Antibody swaps against UPF0235 protein E3J40_04600

The target is UPF0235 protein E3J40_04600 from a Dehalococcoidia bacterium: MEKEQVIVWVRVQPNASRNEVLGFKNGVLRVRIAAPPIKGKANQELIQYFSHILGIKKSTLTIAKGTTSKRKALGISGLTPDQVREQLAKLAMPKKGRPPV

The starting antibody Fv, numbered sequentially along each chain: VH: EVQLQESGPSLVKPSQTLSLTCSVTGDSIAGEYWSWIRKFPGNKLEYMGYIGAKGNTKYHPSLKSRISITRDTSKNQHYLQLSSVTTEDTATYYCANNALDYWGEGTLVTVSA VL: DIVLTQSPATLSVTPGDSVSLSCRASQSISSYLHWYQQKSHESPRLLIKYASTRVSGIPSRFSGSGSGTDFTLSINSVETEDFGMYFCQQAYSSIRTFGGGTKLEIK

Every structure and binding outcome here comes from a prediction, not a measurement.

1. Q: Light Y32 rests against target P81. Is light Y32V predicted to bind more tightly or more loosely than the starting design? A: Far more loosely. The variant has no reliable pose, so its contacts are unknown. A short, branched valine probably cannot reach the surface that tyrosine covers.

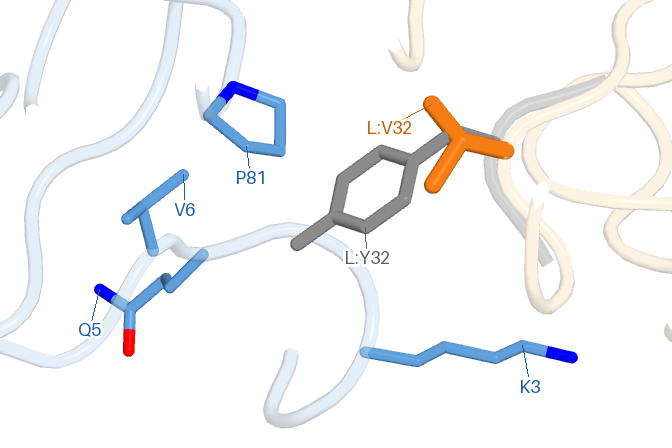
Light Y32V laid onto the earlier pose, with the old side chain gray, the new one orange and target K3, Q5, V6 and P81 blue. Only one of the repeated predictions is pictured each time, with dashes for its possible hydrogen bonds; a bond that most other predictions lack is treated as absent in the text.

2. Q: Heavy A53 sits against target G55. Does heavy A53G sacrifice predicted binding strength? A: No, strength improves, and this becomes the running best. Glycine only grazes target G55, but heavy Y33 gains contact with target I56, and light Y92 adds contacts with target T80 and D82. Removing the methyl may let the surrounding loops settle closer.

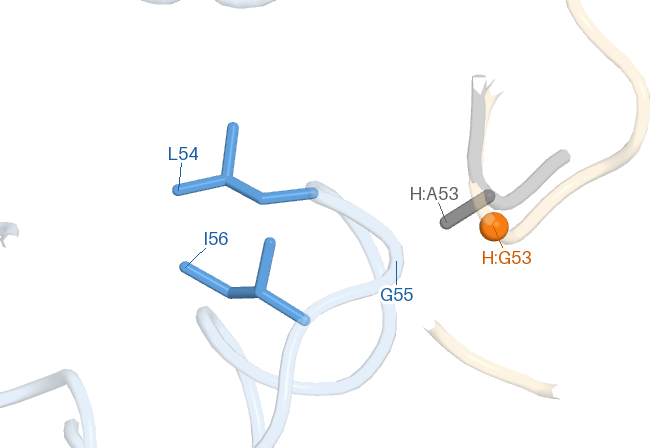
Heavy A53G beside target L54, G55 and I56.

3. Q: Heavy N98 hydrogen-bonds to target Q83 and the target G78 backbone. Is heavy N98Q a poorer predicted binder than the running best? A: Yes, a poorer one. Glutamine bonds instead to the target S77 backbone and lies against target G78 and L79. Its extra methylene seems to carry the amide past its original partners.

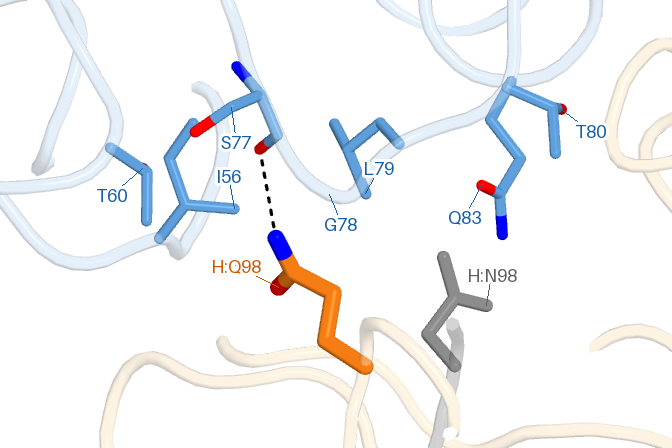
Heavy N98Q near target S77, G78, L79 and Q83.

4. Q: Heavy Y50 leans on target Q83. Relative to the running best, is heavy Y50W modelled as tighter or looser? A: Looser. Tryptophan still meets target Q83, while light Y92 loses contacts along target T80 to D82. The larger ring may disturb the fit nearby, though those lost contacts need not be the cause.

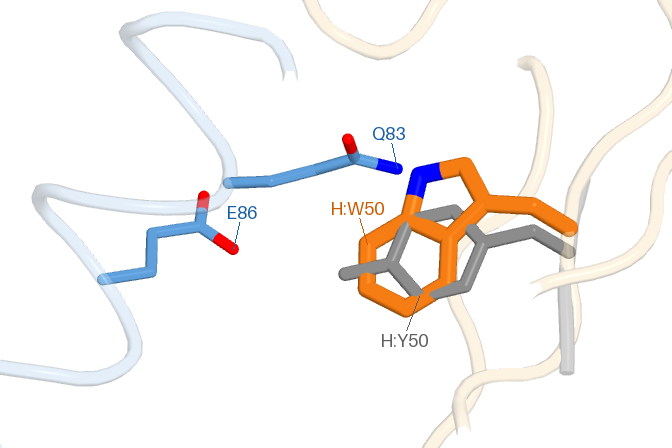
Heavy Y50W with target Q83 and E86.

5. Q: Heavy G31 only skims target G55, I56 and K57. Does heavy G31S sacrifice computed binding strength? A: No, strength is about preserved, and the swap is not kept. Serine forms a backbone-to-backbone hydrogen bond with target K57, which apparently adds little by itself.

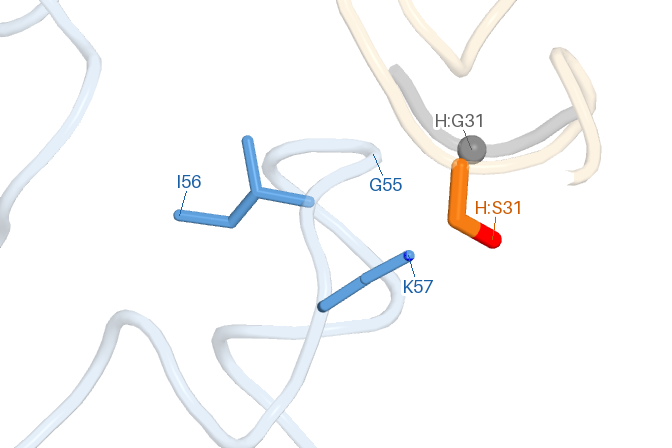
Heavy G31S beside target G55, I56 and K57.

6. Q: Heavy K54 lies against target I53 and G55, while heavy N98 bonds to target G78 and Q83. Is heavy K54W/N98K expected to be a poorer binder? A: Yes, far poorer. Tryptophan keeps the packing and bonds to the target H52 backbone. The new lysine touches target G78 and L79 but lacks asparagine's hydrogen bonds. That loss echoes step 3, although neither swap is isolated.

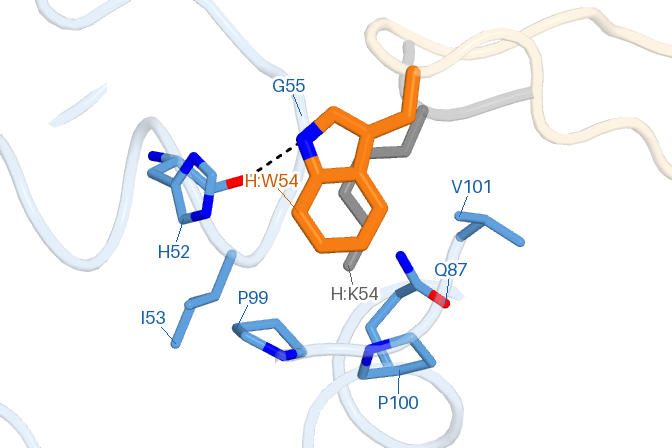
Heavy K54W near target H52, I53 and G55.

7. Q: Heavy Y33 bonds to the target L54 backbone and nestles against target I56, L79 and Q83. Is heavy Y33D predicted to be tighter or looser? A: Far looser, with no dependable pose. A short, charged aspartate is probably a poor replacement for a ring on this partly hydrophobic patch.

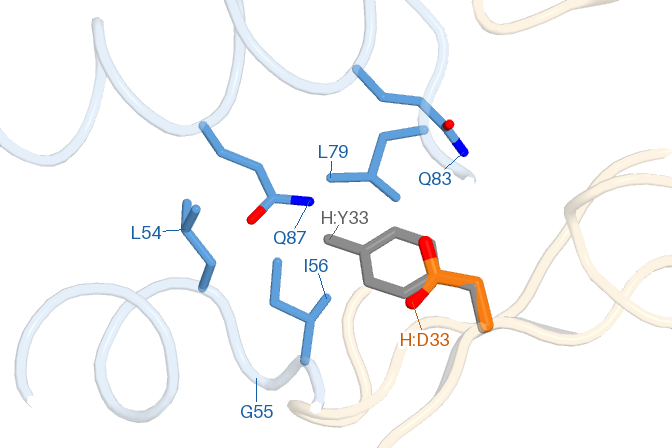
Heavy Y33D with target L54, I56, L79 and Q83.

8. Q: Light Y32 contacts target P81. Does light Y32F sacrifice modelled binding strength? A: Yes, a great deal, and no trustworthy pose emerges. Phenylalanine keeps the ring but, like valine, lacks the hydroxyl, suggesting that this group matters. The proline contact alone does not explain the loss.

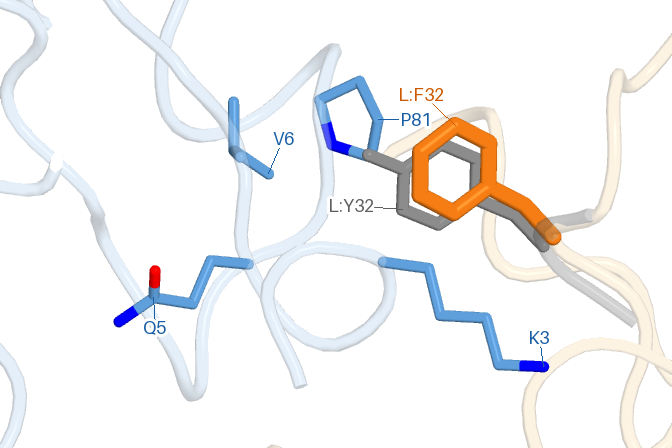
Light Y32F laid onto the earlier pose, near target K3, Q5, V6 and P81.

9. Q: Light Y32 meets target P81, and light Y50 meets target E4. Is light Y32S/Y50D a poorer predicted binder than the running best? A: Yes, far poorer. Serine makes no lasting contact, and aspartate puts a negative charge against target E4. Lost packing and charge repulsion are both plausible causes, and this step cannot separate them.

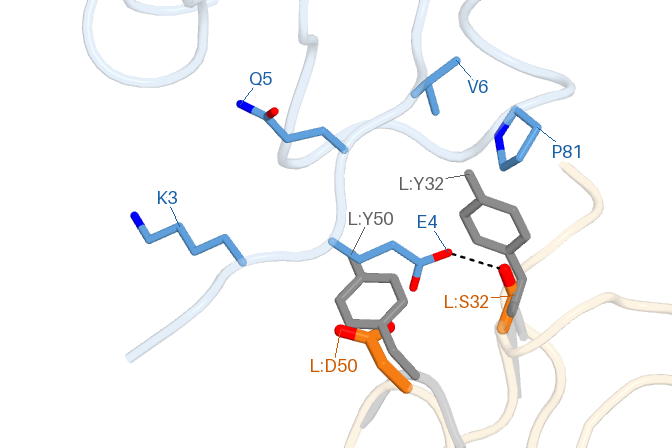
Light Y32S/Y50D with target E4, V6 and P81.

10. Q: Heavy E32 lies along target K57 in a salt bridge, and light K49, in the framework, pairs with target E4. Is heavy E32D/light K49Y computed to be tighter or looser? A: Far looser. The variant cannot be placed with confidence. Shortening the acid may strain its bridge, and tyrosine may fit badly where lysine sits, but either swap could be responsible.

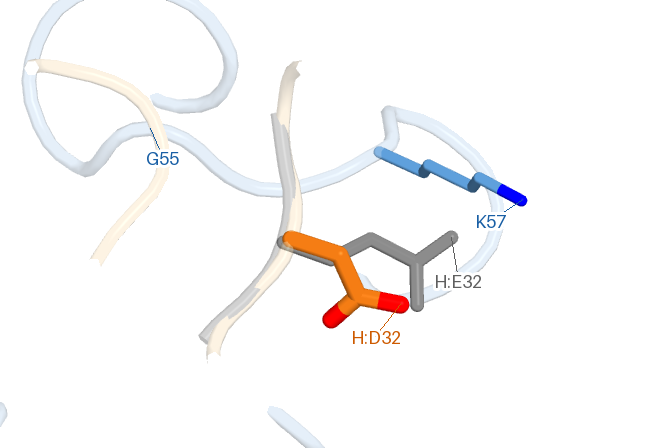
Heavy E32D laid onto the earlier pose, beside target G55 and K57.

11. Q: Heavy Y50 rests on target Q83. Does heavy Y50R sacrifice predicted binding strength? A: Yes, severely. No reliable pose results, even though target E86 offers an opposite charge nearby. Together with step 4, this suggests that the site prefers tyrosine's size and shape.

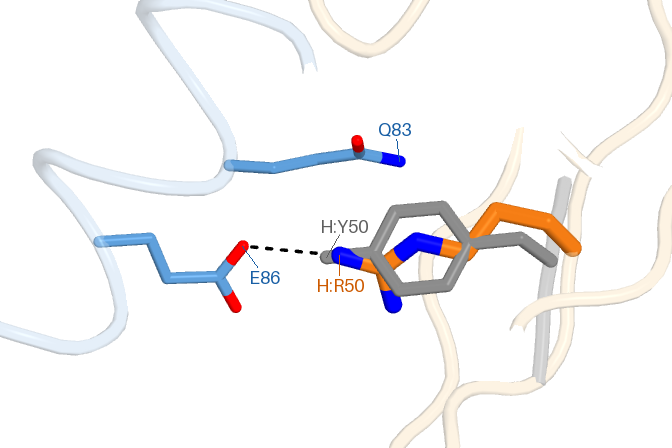
Heavy Y50R with target Q83 and E86.

12. Q: Light Y92 covers target P81 and D82, and its backbone hydrogen-bonds to target T80 and D82. Is light Y92D modelled as a poorer binder? A: Yes, a poorer one. Aspartate hardly reaches these residues, and light S93 and S94 lose hydrogen bonds too. Repulsion from target D82 may push the loop away.

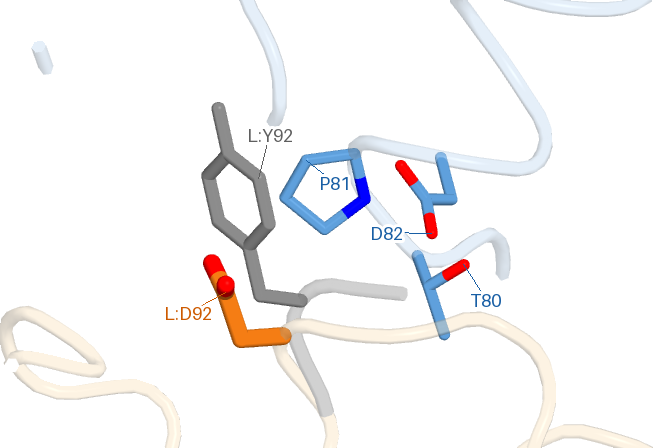
Light Y92D beside target T80, P81 and D82.

13. Q: Heavy G31 grazes target G55 to K57, and light Y50 lies against target E4. Is heavy G31S/light Y50P predicted to be tighter or looser? A: Tighter, and both swaps join heavy A53G in the running best. Serine again bonds to the target K57 backbone. Proline keeps contact with target E4, which loses its salt bridge to light K49 but gains packing from light Y32 and a hydrogen bond from light H34. Since heavy G31S alone changes little, the compact proline probably helps, alone or with serine, by making room for these contacts.

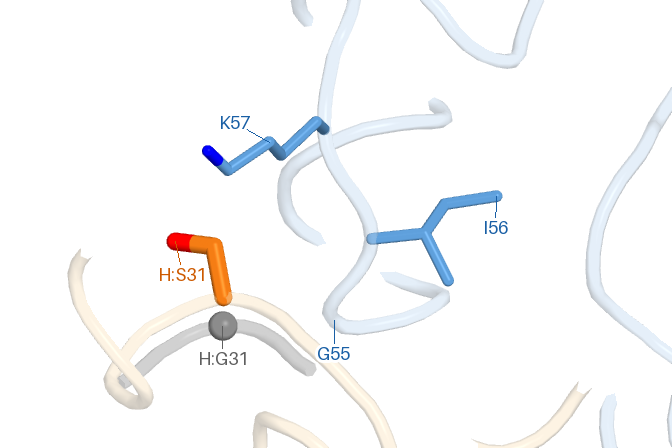
Heavy G31S with target G55, I56 and K57.

14. Q: Heavy S28 has no persistent contact with the target. Does heavy S28T sacrifice expected binding strength? A: No, strength is about preserved, and the running best stands. Threonine makes no lasting contact either, so its extra methyl probably has little to act on.

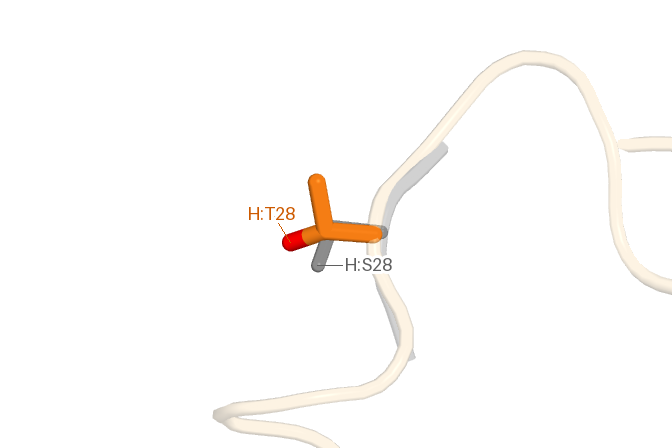
Heavy S28T, with no target residue close enough to draw.

15. Q: Light Y92 touches target P81 and D82, with backbone bonds to target T80 and D82. Is light Y92H a poorer computed binder? A: No, a roughly equivalent one, and tyrosine stays. Histidine keeps the backbone bonds and the contact with target P81, so packing against target D82 appears dispensable.

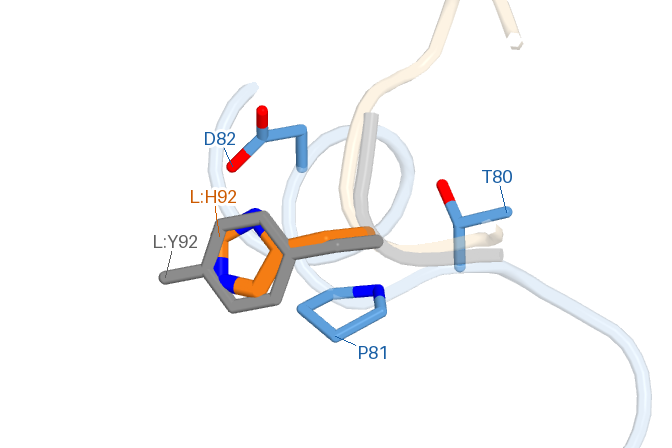
Light Y92H beside target T80, P81 and D82.

16. Q: Heavy Y33 bonds to the target L54 backbone and contacts target I56, L79 and Q83. Is heavy Y33W modelled as tighter or looser? A: Tighter, and it enters the running best. Tryptophan bonds to the backbone of target L54 and G55, keeps target L79 and Q83, and trades target I56 for Q87. The broader ring likely fills this patch better while still donating a hydrogen bond, whereas aspartate offers neither ring nor donor.

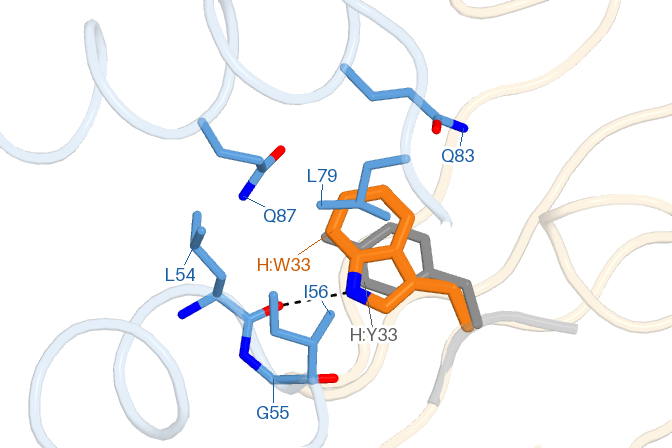
Heavy Y33W with target L54, G55, L79, Q83 and Q87.

17. Q: Light Y92 lies over target P81 and D82 and bonds through its backbone to target T80 and D82. Does light Y92S sacrifice predicted binding strength? A: No, strength is about preserved, and the swap is not kept. Serine retains only the backbone bond to target D82, and light Y32 loses contact with target V6. Tyrosine, histidine and serine all make that bond while aspartate does not, so it may matter more than the ring.

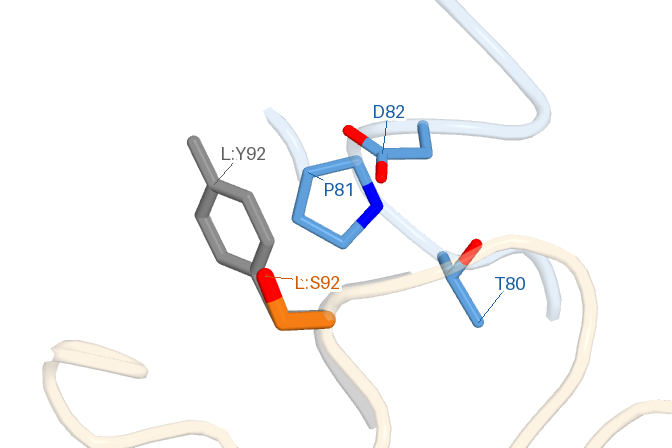
Light Y92S beside target T80, P81 and D82.

The overall best carries heavy G31S/Y33W/A53G and light Y50P. Its interface is modelled with confidence, and it is predicted to bind far better than the starting design.

Its sequence: VH: EVQLQESGPSLVKPSQTLSLTCSVTGDSIASEWWSWIRKFPGNKLEYMGYIGGKGNTKYHPSLKSRISITRDTSKNQHYLQLSSVTTEDTATYYCANNALDYWGEGTLVTVSA VL: DIVLTQSPATLSVTPGDSVSLSCRASQSISSYLHWYQQKSHESPRLLIKPASTRVSGIPSRFSGSGSGTDFTLSINSVETEDFGMYFCQQAYSSIRTFGGGTKLEIK

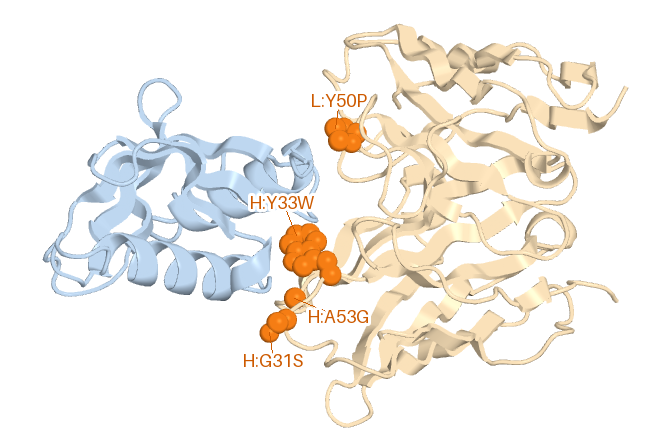
The final complex, with the target pale blue, the binder pale orange and the side chains changed from the start as orange spheres.

On the heavy chain, the predictions favor a large aromatic hydrogen-bond donor at 33, with tryptophan the best tried, spanning the target L54 backbone and target L79, Q83 and Q87. They prefer glycine to alanine at heavy 53, tyrosine at heavy 50 against target Q83, and asparagine's short amide at heavy 98 for target G78 and Q83. The final model also pairs heavy D27 and E32 with target K57, and heavy K58 with target E86, though none of these salt bridges is tested alone.

On the light chain, they favor tyrosine at 32, which in the final model contacts target E4, V6 and P81 and bonds to the target Q5 backbone. Proline at light 50 suits target E4, at least alongside heavy S31. Light 92 accepts varied uncharged side chains that keep its backbone bond to target D82.

The predictions argue against replacing light Y32, lengthening heavy N98, putting tryptophan or arginine at heavy 50, and placing an acid at heavy 33, at light 92 or, less certainly, at light 50.